# Designing a minibinder against a bacterial ferredoxin

The target is a bacterial ferredoxin, a member of a family of iron-sulfur proteins that carry electrons.

Target sequence: MPDAVSLDLRQAQRSKAEAIGVPATRRHIFLCCDQARPKCCDRDRSIAAWDYLKARLLALGLADQGGVARTKANCLRICAGGPIALVYPEGVWYGACDPPVLEQIIQQHLIGGQVVHAHAIAVQPLTGSDAQCTV

Starting binder, a minibinder of 63 residues: MRFEFSDSTTERDVLRMMADYFAERYAENGGEWDESLSEEVAAAKAEFYAFAEKRGFDLELDQ

Predicted starting complex, target first:
Amino acid sequence: MPDAVSLDLRQAQRSKAEAIGVPATRRHIFLCCDQARPKCCDRDRSIAAWDYLKARLLALGLADQGGVARTKANCLRICAGGPIALVYPEGVWYGACDPPVLEQIIQQHLIGGQVVHAHAIAVQPLTGSDAQCTV
Amino acid sequence: MRFEFSDSTTERDVLRMMADYFAERYAENGGEWDESLSEEVAAAKAEFYAFAEKRGFDLELDQ
Repeated sequence: MPDAVSLDLRQAQRSKAEAIGVPATRRHIFLCCDQARPKCCDRDRSIAAWDYLKARLLALGLADQGGVARTKANCLRICAGGPIALVYPEGVWYGACDPPVLEQIIQQHLIGGQVVHAHAIAVQPLTGSDAQCTV
Repeated sequence: MRFEFSDSTTERDVLRMMADYFAERYAENGGEWDESLSEEVAAAKAEFYAFAEKRGFDLELDQ
């Protein structure tokens, strides 16, 4: 039986997951930005892209309970032609993700469910349907 | 100050204004990112964050 401290921590973790909308998430975008060693693009350019993405998702009501999770990633290992974005579950890797490209990704992919092929580097969906993972 | 903030400006208003400004400046710069645009956007970001701080908004919730 877990001790009371362990149960309290797990409940706090679950409460935070609920608050940031984990159960409602339909898509998750990762953006390579603010790199300690900037290789995909200039650090300031990538920070501006991240700020744009965050602001648009929040303004559109997509963040948190709106079904779109976001993560600021130090590196997505594609070290050219950034900022680099990755969207799951479709597994689409995007390049040159400055505000106009990010807006296309938001409207066409995050909302509309359609890959923005003009900016896609690769498409590799992750299948979770063959694996059982229970909490 | 180049942005119109008021007592009725909400956190969502600030976010919308910031996103609109960044997109507009990028487009006005010919759809290109250069050092001059980077500096201009950073300066504007500082104005948005200064207002947010004054009002107690947390525009960068540790991210």

The site is mostly helical. It takes in the target's helical stretch from D44 to L60, the loop residue D64, the strand residue R70, and a patch formed by D98, P99 and P100. Every structure and binding effect described here is a prediction from modelled interfaces, with nothing measured. Each mutant is made from the current lead, the best design so far, and compared with it. The first lead is the starting binder, which has no well-defined position on the target.

Mutant 1. The mutation is E to V at position 60, in a binder loop with no assignable contacts. It ranks worse and is dropped. Valine trades a charge for a branched hydrocarbon, but the placement remains uncertain, so no contact explains the loss.

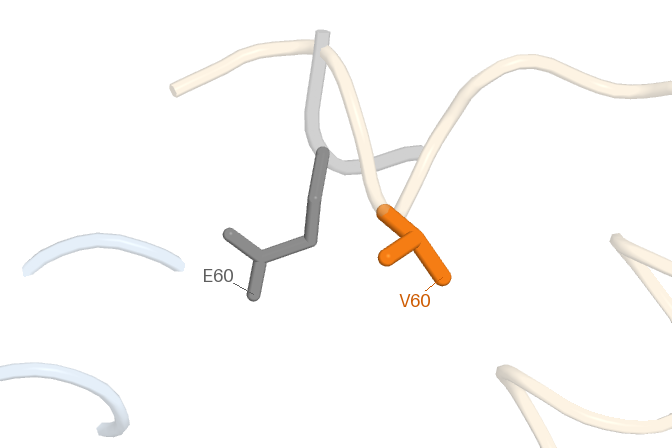
E to V at position 60, superposed, with no target residue near enough to draw; close-ups show the old side chain gray, the new one orange and target residues blue. Dashes in these pictures mark polar contacts in a single prediction; a bond that most other predictions lack is treated as absent in the text.

Mutant 2. In the binder's first helix, Y becomes K at position 26, whose partners are so far unknown. The change is predicted to be harmful. The mutant has no reliable pose either, so we can only guess that the aromatic ring offers something a flexible, charged chain does not.

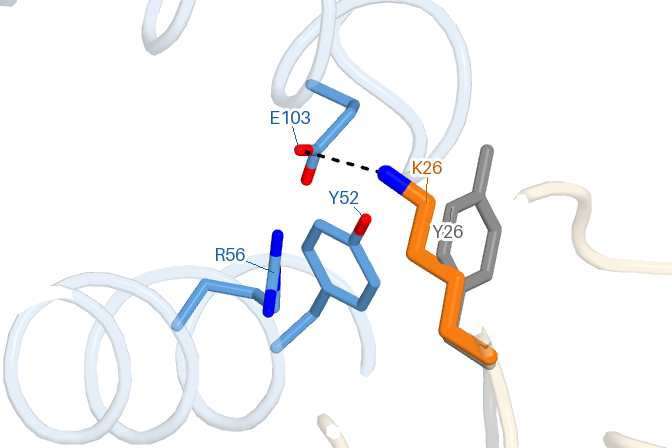
Y to K at position 26, superposed, near target Y52, R56 and E103.

Mutant 3. The same tyrosine, still without known contacts, changes from Y to W at position 26. This is predicted to be neutral, and the lead stays. Docking is still unresolved, though the contrast with lysine suggests that a ring is better tolerated here.

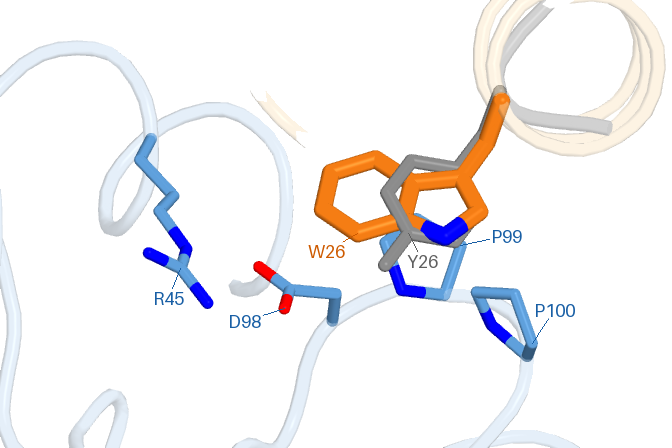
Y to W at position 26, with target R45, D98, P99 and P100.

Mutant 4. Two mutations come together in the first helix, R to W at position 12 and A to V at position 23. Neither old residue has an established partner. The pair ranks worse and is discarded. Both add hydrophobic bulk without settling the binder, and their effects cannot be separated.

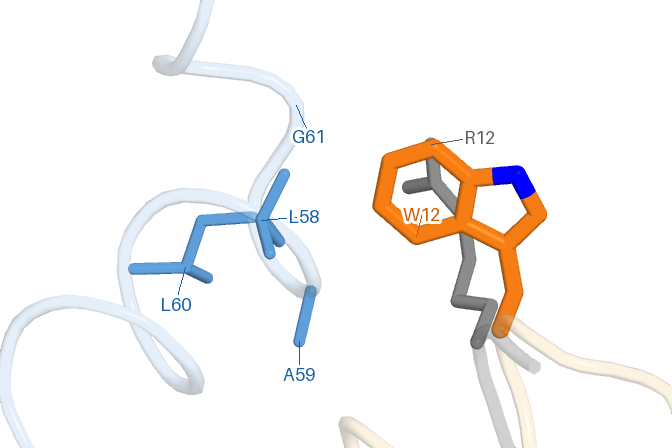
R to W at position 12, with target L58, A59, L60 and G61.

Mutant 5. In the binder's second helix, E becomes A at position 39, where no contact can yet be assigned. The ranking hardly moves, and the lead stays. The alanine makes no lasting contact with the target, which suggests that this position matters little to the interface.

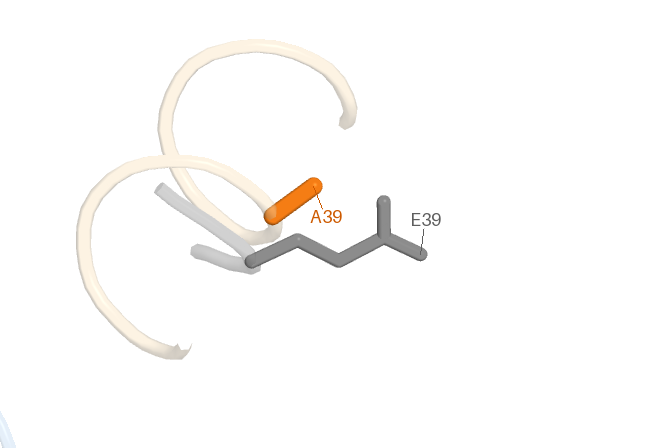
E to A at position 39, with no target residue near enough to draw.

Mutant 6. Next is L to P at position 61, in the binder's terminal loop, also without known partners. It is predicted to be harmless, but brings no gain and is not kept. Proline restricts the backbone and removes its amide hydrogen; with the pose still uncertain, we learn little about how either matters here.

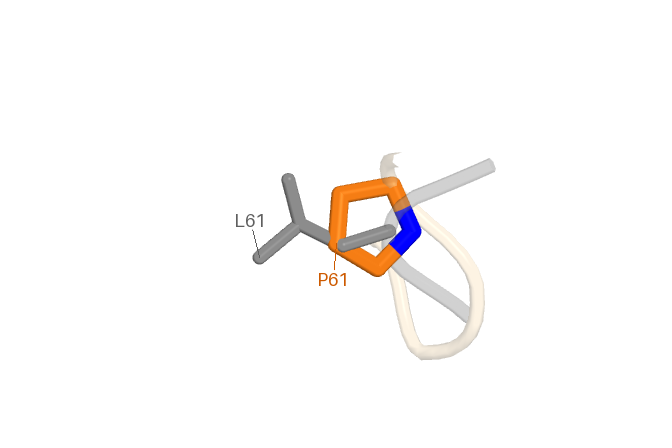
L to P at position 61, with no target residue near enough to draw.

Mutant 7. This one combines R to Y at position 12 with R to K at position 16, replacing first-helix arginines whose contacts are undefined. The combination is predicted to be deleterious. No dependable pose emerges to explain why. Both mutants lacking R12 fare worse, but each carries a second mutation.

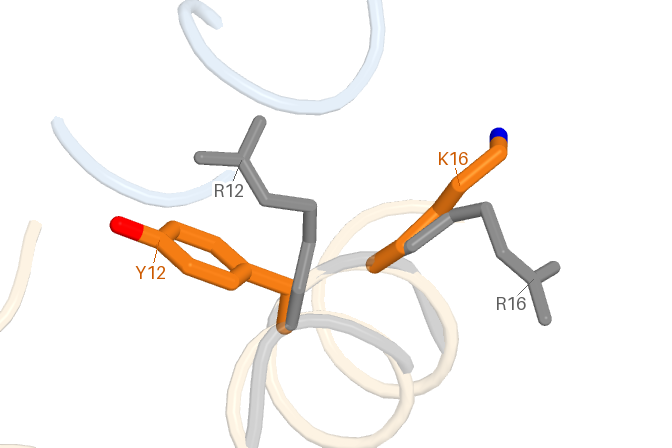
R to Y at position 12 and R to K at position 16, superposed, with no target residue near enough to draw.

Mutant 8. In the second helix, V becomes W at position 41, where the valine has no identifiable partner. The mutant ranks better and becomes the current lead. The binder now has a defined placement, with W41 resting against the target's A48 and D51. The broad indole probably reaches a surface that valine is too short to cover.

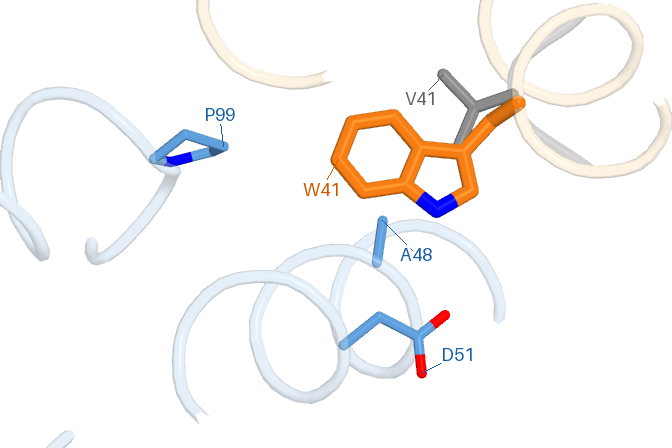
V to W at position 41, with target A48, D51 and P99.

Mutant 9. The mutation is L to Y at position 15, in the first helix, where leucine lies against the target's A55, L58 and A59. It is predicted to be helpful, and Y15 joins W41 in the lead. Tyrosine keeps the same partners, and its flat ring may cover this nonpolar patch more fully. Elsewhere, binder E60 loses both a salt bridge to target R70 and an unfavorable approach to target D64, so the gain may not be entirely local.

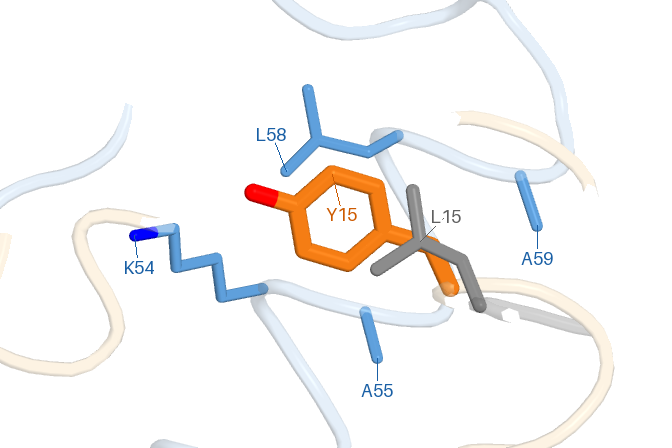
L to Y at position 15, with target K54, A55, L58 and A59.

Mutant 10. Here M to Y at position 18 accompanies Y to I at position 26. In the lead, M18 only grazes target A55, while Y26 sits on target D98, P99 and P100. The mutant ranks far worse and is dropped. Its pose is no longer well defined. Aromatic rings stack well on prolines, so losing one is a plausible cause, but crowding by Y18 could be as well.

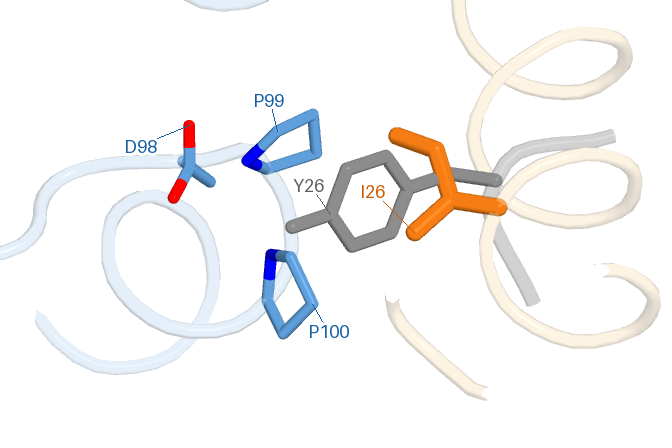
Y to I at position 26, laid onto the lead's pose, with target D98, P99 and P100.

Mutant 11. The tyrosine covering target A55, L58 and A59 is replaced, Y to N at position 15. The prediction is strongly deleterious, and the binder again loses its defined placement. Asparagine is short and polar, and presumably cannot cover a hydrocarbon patch as leucine and tyrosine do.

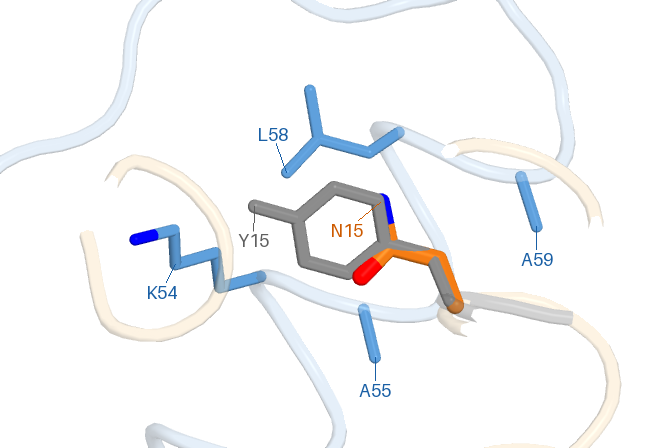
Y to N at position 15, laid onto the lead's pose, with target K54, A55, L58 and A59.

Mutant 12. Two first-helix rings change, F to I at position 22 and Y to F at position 26. F22 contacts the target's A48, Y52 and P99, and Y26 contacts D98, P99 and P100. This mutant ranks far better, and both mutations pass into the current lead. I22 lies against D51 and Y52, while F26 keeps the tyrosine's partners.

The surrounding interface shifts too. Binder A23 gains packing on target Y52, and binder S38 on target D44. W41 loses its packing on A48 and binder K45 its packing on D51, binder Q63 loses a backbone hydrogen bond to target R70, and E60 again approaches D64. A smaller residue at 22 may let the helix seat more closely, and phenylalanine keeps a ring on the prolines without a hydroxyl to accommodate. Neither mutation is tested alone, so the credit belongs to the pair.

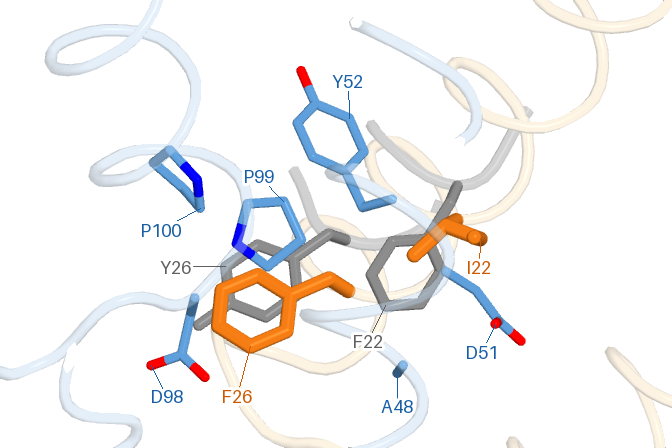
F to I at position 22 and Y to F at position 26, with target A48, D51, Y52, D98, P99 and P100.

Mutant 13. At the start of the second helix, E becomes S at position 35, where glutamate just brushes target D44. The effect is predicted to be neutral, so the lead is unchanged. Serine's contact is equally faint. Removing an acid near another acid might be expected to help, but these two probably meet too loosely to matter.

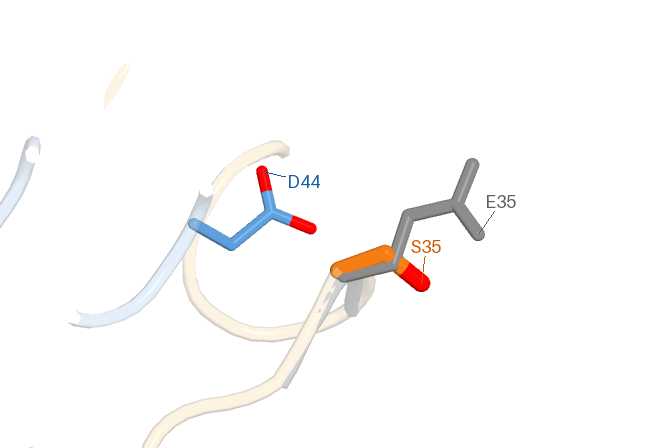
E to S at position 35, with target D44.

Mutant 14. The mutation is A to I at position 19, where the binder's alanine nestles against target Y52, A55 and R56. It is predicted to be very harmful and is rejected. Isoleucine keeps those partners, but binder A23 loses its packing on Y52 and binder L61 its packing on A55, while binder R16 comes near the like-charged target R56. The larger side chain seems to wedge the helices out of their close fit.

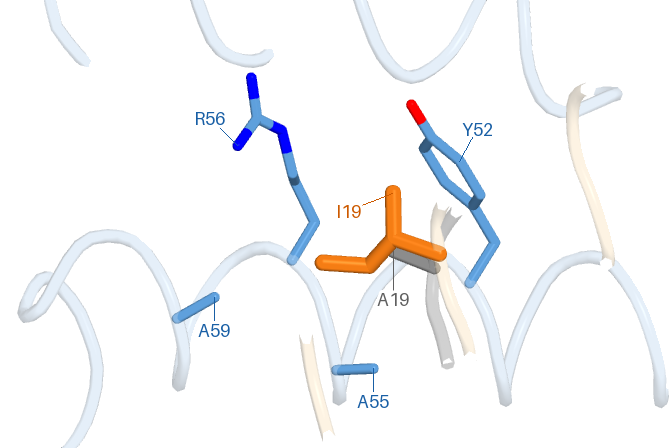
A to I at position 19, with target Y52, A55, R56 and A59.

Mutant 15. Two binder loop residues change, E to T at position 32 and Q to N at position 63. E32 has no persistent target contact, and Q63 only skims target W50, K54 and R70. The mutant ranks level with the lead and is not adopted. T32 and N63 behave like the residues they replace, as we might expect at the fringe of an interface.

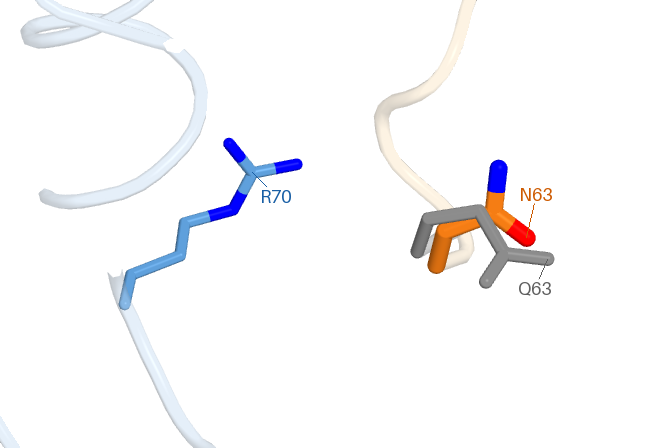
Q to N at position 63, with target R70.

Mutant 16. Now E to S at position 35 is paired with Q to N at position 63. The old residues lightly touch target D44 and target W50, K54 and R70, respectively. Together the changes are predicted to be harmless, and the lead stands. S35 still grazes D44, and N63 skims W50, D51 and K54. Exchanging one glancing contact for another appears to count for little.

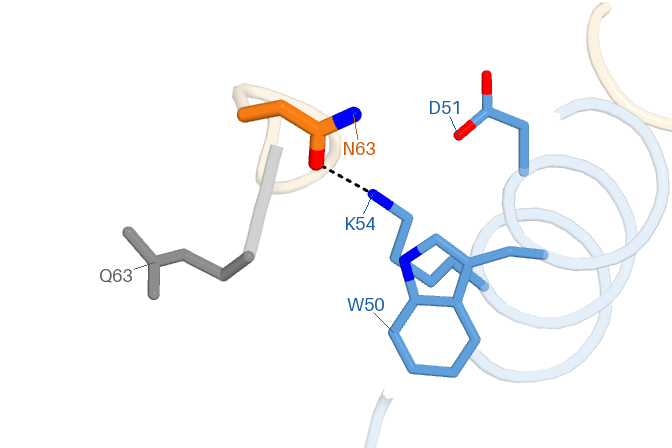
Q to N at position 63, superposed, with target W50, D51 and K54.

Mutant 17. The mutations are Y to L at position 15 and A to V at position 23. Y15 covers target A55, L58 and A59, and A23 meets target Y52. The result ranks worse, and neither is kept. L15 retains the same partners, and V23 reaches P99 and P100 as well as Y52. Binder E60 gains a backbone hydrogen bond to target K54 and a salt bridge to R70, but A19 loses its packing on A55, and L61 on K54 and A55. The loss agrees with the preference for tyrosine in mutant 9, although valine may contribute. New contacts need not make a better interface.

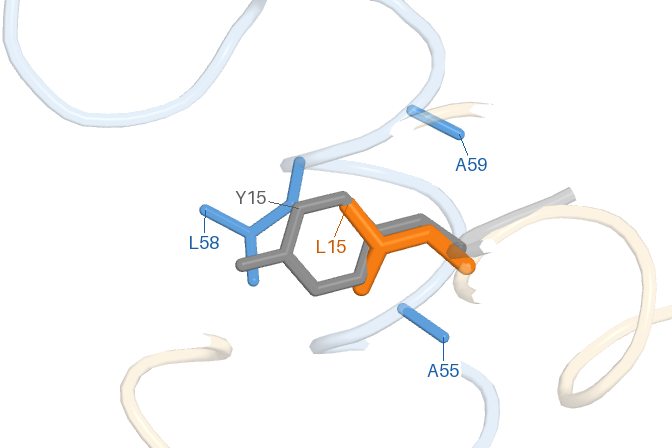
Y to L at position 15, with target A55, L58 and A59.

Mutant 18. We return to the alanine facing target Y52, A55 and R56, with A to L at position 19. This ranks far worse than the lead, and no reliable pose remains. Leucine branches farther from the backbone than isoleucine, yet both fare badly, which points to size as the problem.

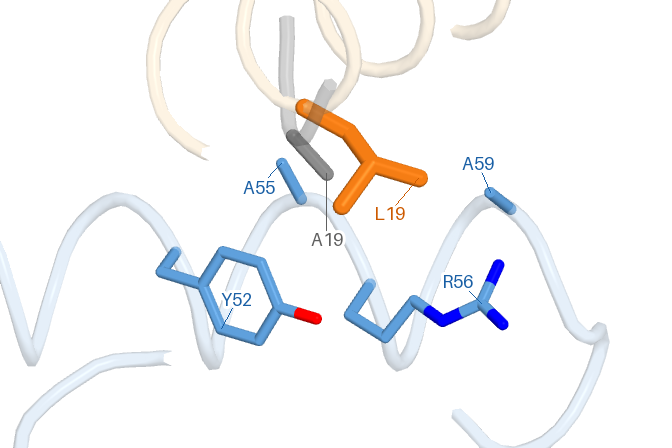
A to L at position 19, with target Y52, A55, R56 and A59.

Mutant 19. Here F to P at position 26 comes with L to V at position 61. F26 rests on target D98, P99 and P100, while L61 packs against target K54 and A55 and makes a backbone hydrogen bond to K54. The pair is predicted to be highly deleterious and is dropped. P26 keeps only P100, and V61 merely brushes target K54 and K72. Binder I22 gains P99 and binder W33 gains D98 and P99, but Y15 loses A59, I22 loses D51 and A23 loses Y52. Proline removes the ring and may distort the helix, while the shorter valine may loosen the loop; their shares are unknown.

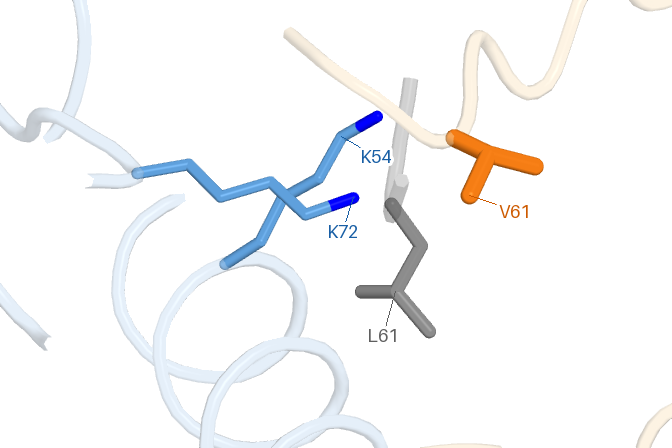
L to V at position 61, superposed, with target K54 and K72.

The best design is mutant 12, carrying L to Y at position 15, F to I at position 22, Y to F at position 26 and V to W at position 41. It ranks far better than the starting binder, and its interface is predicted with confidence.

Final binder: MRFEFSDSTTERDVYRMMADYIAERFAENGGEWDESLSEEWAAAKAEFYAFAEKRGFDLELDQ

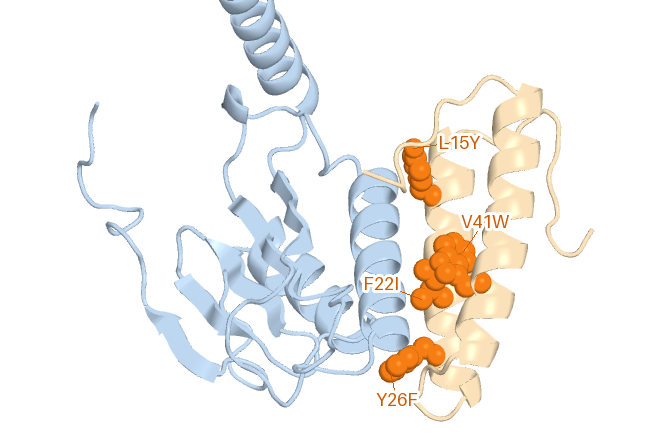
The final complex, with the target pale blue, the binder pale orange and the side chains that differ from the start as orange spheres.

The predictions favor a binder whose first helix matches large and small side chains to the target's surface. Position 15 is best served by a large residue on target A55, L58 and A59, with tyrosine ahead of leucine. Position 19 needs to stay small against Y52, A55 and R56. Isoleucine at 22 and alanine at 23 meet Y52, while position 26 appears to want an aromatic ring on D98, P99 and P100, with the evidence for I22 and F26 applying to them as a pair.

On the second helix, tryptophan is favored at 41, where it packs on and hydrogen bonds to target D51. Binder K45 forms a salt bridge with the same aspartate, S38 hydrogen bonds to target D44, and the loop residue W33 covers target D44, R45 and A48, though none of these three is tested by mutation. Binder L61 holds the terminal loop against K54 and A55, and E60 remains close to the like-charged D64.

The predictions argue against bulk at 19, a small polar residue at 15 and probably the loss of the ring at 26. The polar swaps tried at the fringe positions 32, 35 and 63 offer little either way.